User: A tyrosine stands out in this target site, on a strand between an alanine and a glutamate, near a leucine and a proline in a loop. The target is a putative beta-D-galactosidase from Eubacteriales, possibly just one domain of it, and the binder is a 65-residue helical minibinder.

Target: MIFDKAQNMAQYYEGAPLLEKCAEFIRIFEAQNLPDGAYEIDGERVFANIQSYRTGPQTPESRFEAHKKYIDVQYIVSGIEKIRWAKLGDLTQVEERYSKGQDIAFYTGDSRFDFVLTKGTFLMLYPQDAHMPGISDEKDVNVRKIVFKIAANG

Starting binder: METEEFFRKLDRFAEKHGPRFYRSIRGFKEAVRELADRNPPEEAAPEIERRMKVFYAWLKSKAAQ

This is the structural model for those sequences.
């Protein structure tokens, strides 16, 4: 995983060239005030979802998730979100939806780290990075974020 | 323009320009329905109108690429 401010995103382009398309989209989003929804950026290689929701505490129904086909780049537009992280290999799979054509599986286990994302920060999550999003840091707040999907090579 | 009339306009856009727009049009419709479901019509209507203009401009710009 990579956790940084979006202004530093270019430092990572050599290792993840498609990340530059995410940075370009952020500029378009800010200039045009794009609404929540889904956006194709570069075919099936890069796309984005702009979404809004309220954070909440972890519950017994909370699960870690991971993806095989896509790398997540989660960018906070406004609000504060805690995203819990663990190594995928340290967790127990409880559901997979790959057989249903969805790029997601769900896991239980203990968090290794918690990332507190604020305005203008991003968290890049590779297929081995399991994450539990939507968690309140200190109190429940409204979050607006862009979730980019970047095709994983292999 | 009424929301359902605009949704039909989006469907015609997708028919003309191809399936690469299906994800974005579906996502836009879902976001507008959610906004309308969670807010009084008087508050939702101005924001829906703003979103329709911005989204359609983005679609046209994308189709020109």

What kind of evidence is there?

Reply: Every complex is a model, and every binding outcome is predicted from those models rather than measured. Each mutant is built on the best design so far and compared with it.

User: Binder R23, on helix 2, rests against target A38 and F47 and forms a salt bridge with E44. What does R23Y do?

Reply: The predicted effect is strongly negative, and the mutant has no reliable placement on the target. Tyrosine cannot supply the positive charge that pairs with E44, a likely cause.

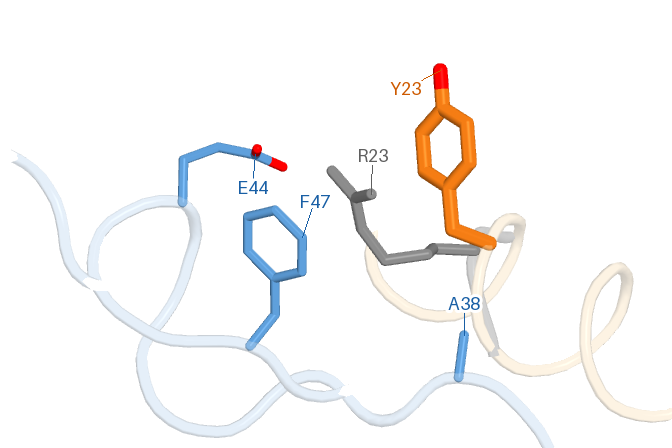
R23Y overlaid on the earlier pose near target A38, E44 and F47, with the old side chain gray, the new one orange and target residues blue. Throughout, dashed lines are the polar contacts of just the one model drawn; the text goes by what most predictions agree on, which may be fewer bonds.

User: Binder L35, also on helix 2, makes no lasting contact with the target. What about L35A?

Reply: Predicted binding is greatly reduced, with no dependable complex. Contacts do not explain this, but the leucine's bulk may support the binder's own fold.

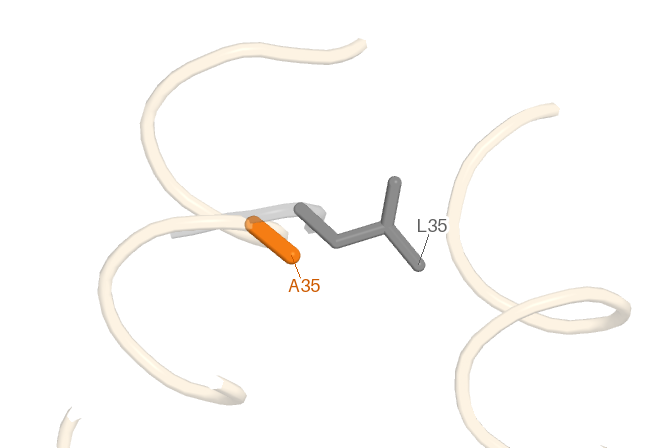
L35A, with no target residue close enough to draw.

User: On helix 3, binder W58 lies against target L34 and Y39. How does W58F fare?

Reply: It is predicted to be very damaging, leaving the binding arrangement uncertain. Phenylalanine is aromatic too, but its smaller, wholly nonpolar ring may suit this patch poorly.

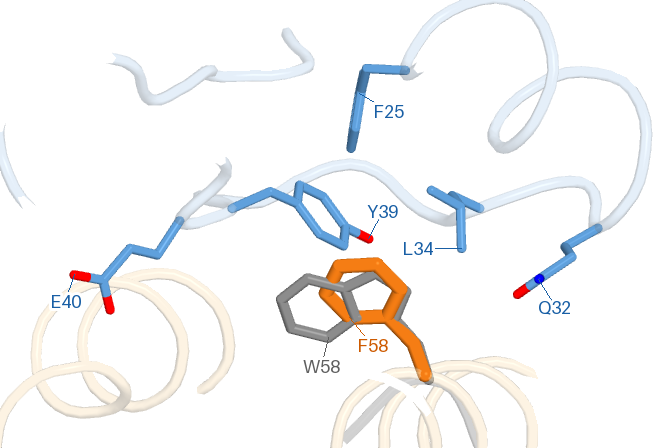
W58F with target L34, Y39 and neighboring residues.

User: Binder V54, a turn earlier, touches target L34 and P35. And V54D?

Reply: Predicted binding is sharply reduced, and no convincing pose emerges. Pressing a carboxylate against those nonpolar side chains probably costs it water with nothing in return.

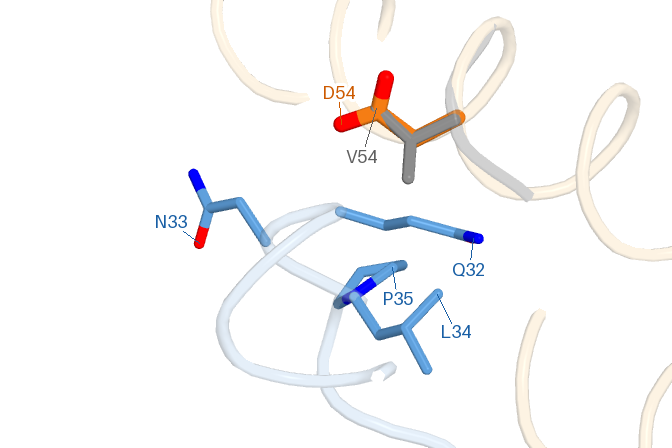
V54D overlaid on the earlier pose beside target L34 and P35.

User: Binder T3, on helix 1, has no regular target contact. What happens with T3Y?

Reply: The predicted effect is negative. The tyrosine makes no regular contact either, so the interface offers no explanation.

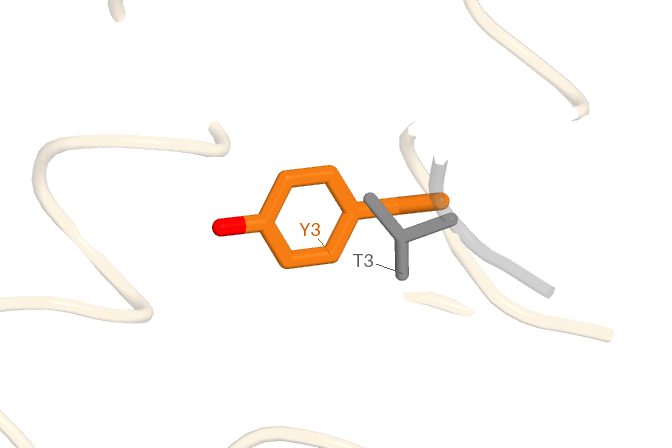
T3Y, with no target residue within drawing range.

User: What if W58E replaces the binder tryptophan that meets target L34 and Y39?

Reply: That is predicted to be severely damaging, and the model cannot place the binder with confidence. Glutamate removes the broad ring surface and may also be repelled by target E40.

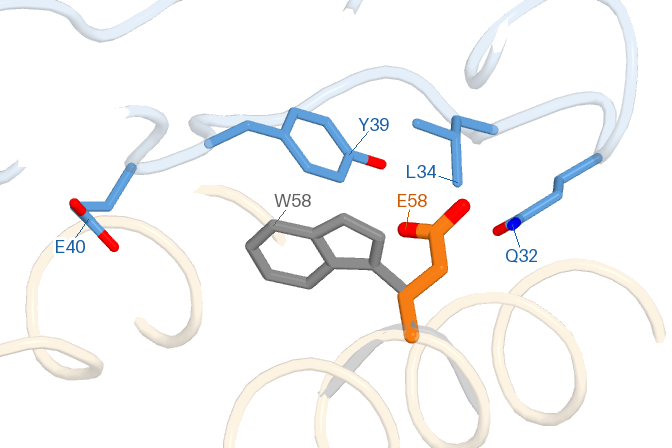
W58E overlaid on the earlier pose near target L34, Y39 and E40.

User: And W58Y, at that same contact with target L34 and Y39?

Reply: Predicted binding is improved, making this the best design so far. Y58 keeps both contacts. Binder K62 trades a hydrogen bond to the backbone of target I41 for one to that of E40, while binder S24 loses its bond to E40 and V54 loses touch with target P35. Tryptophan and tyrosine both have a polar group that phenylalanine lacks, which may matter, though no hydrogen bond from it appears.

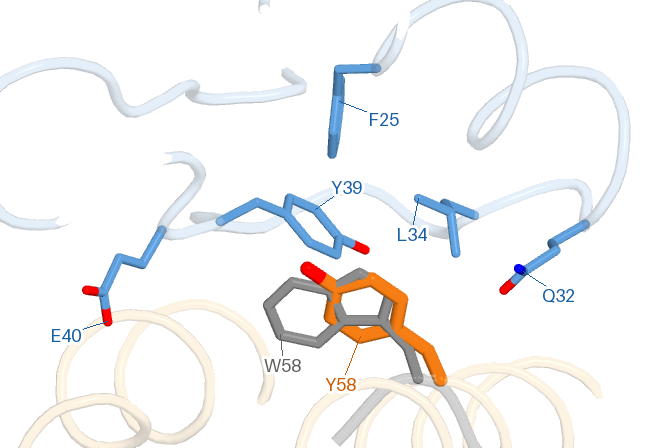
W58Y among target F25, Q32, L34, Y39 and E40.

User: Binder S61, on helix 3, has no consistent partner on the target. What comes of S61K?

Reply: Predicted binding is essentially unchanged, and the edit is not kept. The lysine only grazes target Q32, probably too lightly to matter.

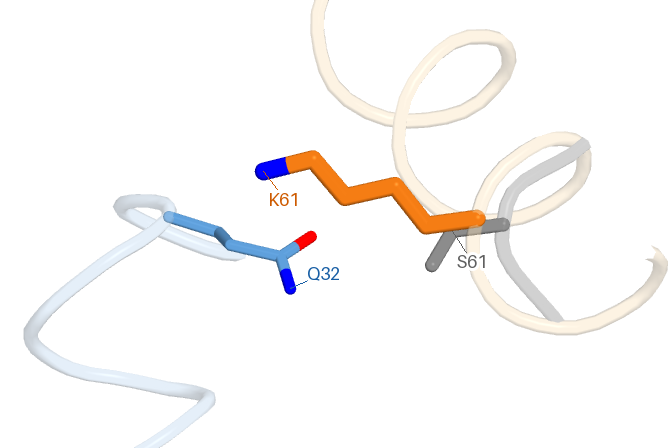
S61K beside target Q32.

User: What does L35F do to the binder leucine that makes no lasting target contact?

Reply: The predicted effect is strongly positive, and F35 joins Y58 in the best design so far. It makes no lasting target contact either. Given the loss with alanine, a larger hydrophobic side chain may brace the helices from within, though that is an inference.

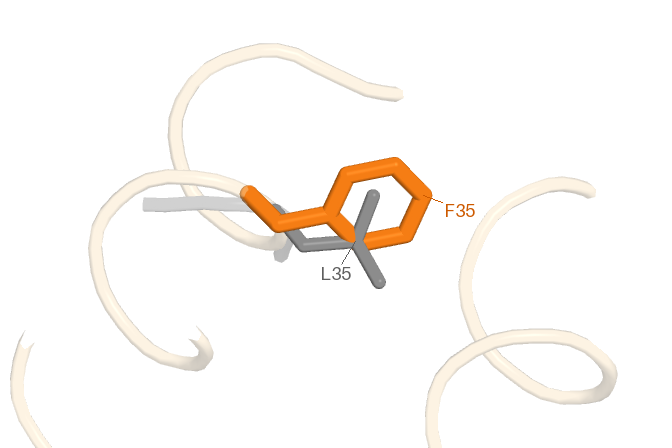
L35F, with no target residue near enough to show.

User: Binder S24, on helix 2, hydrogen-bonds to the backbone of target A38. What about S24R?

Reply: It is predicted to be highly damaging, with no trustworthy pose. Arginine may be too long for a position so close to the target strand.

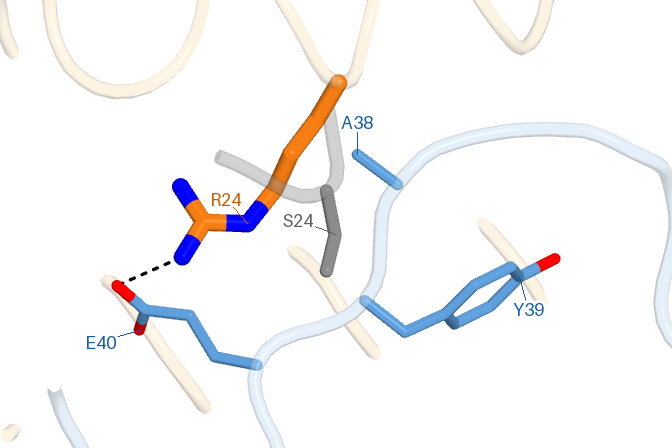
S24R by target A38, Y39 and E40.

User: S24D changes that serine, bonded to target A38. It comes with K62R on helix 3, where the lysine has a salt bridge and a backbone hydrogen bond with target E40. How does the pair do?

Reply: Together they are predicted to be advantageous, and both enter the best design so far. D24 rests on target Y39 and hydrogen-bonds to the backbone of E40. R62 only brushes E40, while binder R23 gains a contact with it. A short acceptor plausibly suits the strand's backbone, but neither edit can be credited alone.

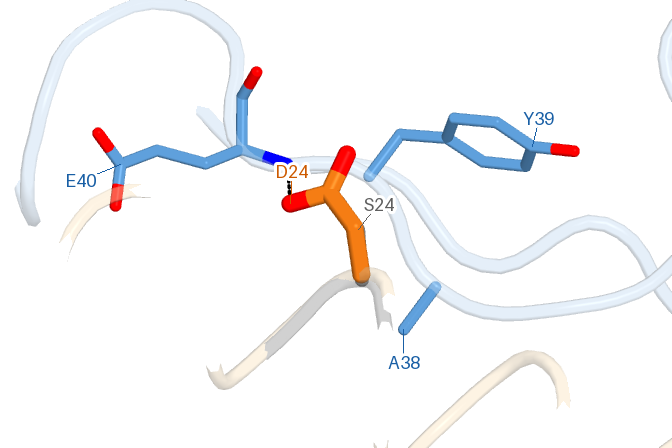
S24D by target A38, Y39 and E40.

User: Binder V54 touches target L34, and binder R62 skims target E40. What about V54I with R62W?

Reply: Predicted binding is heavily reduced, and the complex is unresolved. Isoleucine might crowd L34, or tryptophan might sit badly beside the glutamate; the pair cannot tell us which.

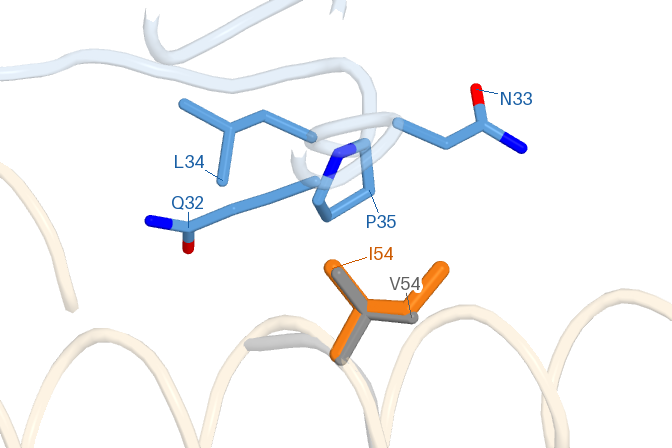
V54I overlaid on the earlier pose near target L34 and P35.

User: Binder D24 contacts target Y39 and bonds to the backbone of E40. What does D24H give?

Reply: A large negative predicted effect. H24 touches both residues, but the hydrogen bond disappears and binder F55 loses contact with target Y39. The bulkier ring probably disturbs the close fit.

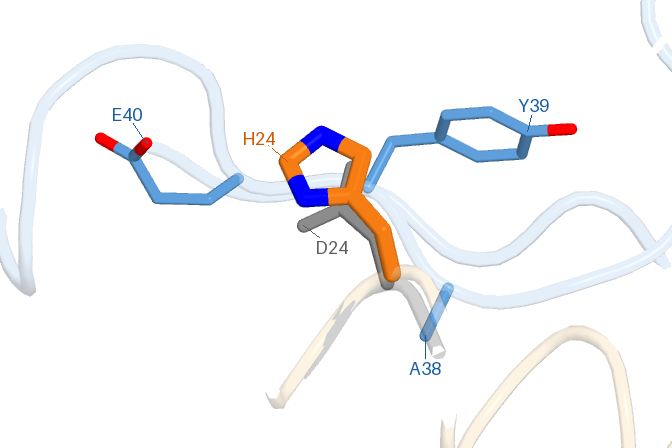
D24H alongside target A38, Y39 and E40.

User: And D24N, starting from those same contacts with target Y39 and E40?

Reply: It is predicted to be tolerated, with no clear gain, so D24 stays. Asparagine preserves both interactions, and binder R62 gains a salt bridge with target E40. Size and hydrogen bonding seem to count for more than charge at this position.

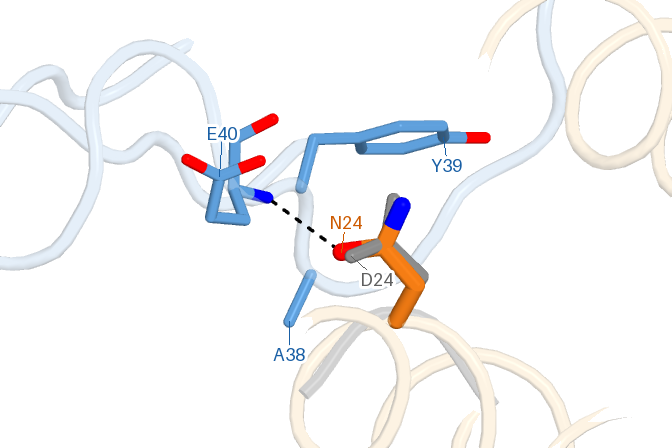
D24N alongside target A38, Y39 and E40.

User: On helix 3, binder R50 hydrogen-bonds to the backbone of target N33, and binder R51 lies against target P35. What do R50H and R51I do together?

Reply: The predicted effect is markedly negative, without a credible pose. Shorter side chains may fail to reach the loop, and two positive charges vanish near an acidic surface. Either edit could be responsible.

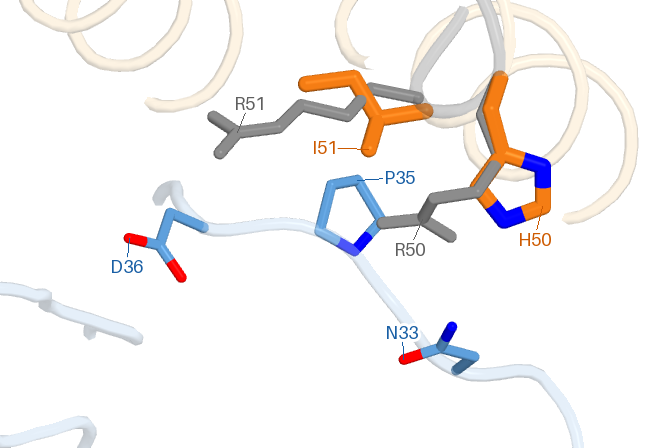
R50H and R51I overlaid on the earlier pose near target N33, P35 and D36.

User: Binder R62 has only a glancing contact with target E40. How about R62L?

Reply: Predicted binding is greatly reduced, and the binder's placement becomes uncertain. So light a contact hardly explains this, although a positive charge near E40 may help without a persistent salt bridge.

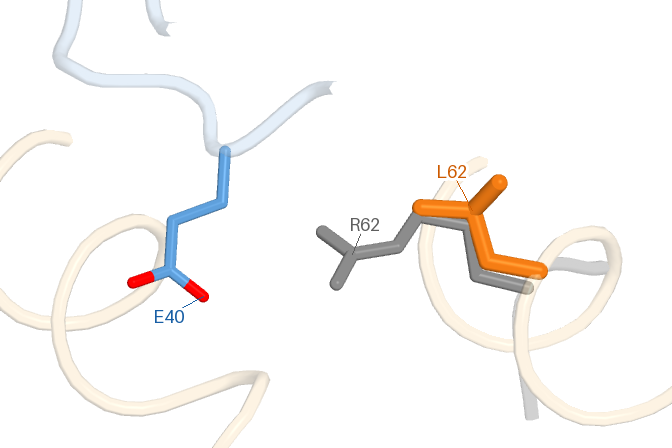
R62L near target E40.

User: Binder D24 meets target Y39 and the backbone of E40, and binder Y58 now lies against target I28, L34 and Y39. What about D24W with Y58K?

Reply: The combination is predicted to be very damaging and yields no well-defined complex. Bulk at binder position 24 and loss of the ring at 58 both resemble earlier setbacks, but their shares cannot be separated.

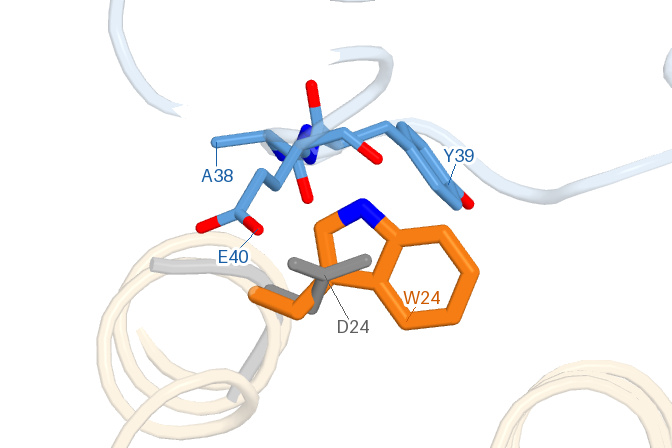
D24W overlaid on the earlier pose by target A38, Y39 and E40.

User: Which design is best overall, and what does this target want?

Reply: The best carries S24D, L35F, W58Y and K62R. Its predicted binding is greatly improved over the start, and its interface is modeled with confidence.

Final binder: METEEFFRKLDRFAEKHGPRFYRDIRGFKEAVREFADRNPPEEAAPEIERRMKVFYAYLKSRAAQ

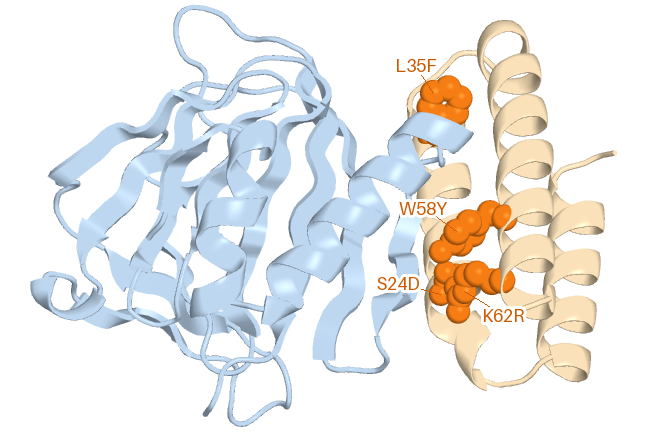
The whole final complex, with the target pale blue, the binder pale orange and side chains that differ from the start as orange spheres.

The predictions favor covering the target's hydrophobic patch with helix 3. Binder Y58 lies on target I28, L34 and Y39, F55 on P35 and Y39, and V54 on L34. Tyrosine is the preferred side chain tried at binder position 58, followed by tryptophan, and valine suits 54.

Along the target strand, they favor arginine at binder position 23 to pair with target E44, and a short polar residue at 24, aspartate or asparagine, to bond to the backbone of target E40. Lysine or arginine suits binder position 62. At the target loop, binder R50 and R51 are best retained, though tested only together, while binder F28 and A31 make untested contacts with target P35 and D36. Off the interface, phenylalanine is favored at binder position 35.

On the binder, the predictions argue against bulk at 24, acidic residues at 54 or 58, phenylalanine at 58, loss of positive charge at 23 or 62, a small side chain at 35 and tyrosine at 3.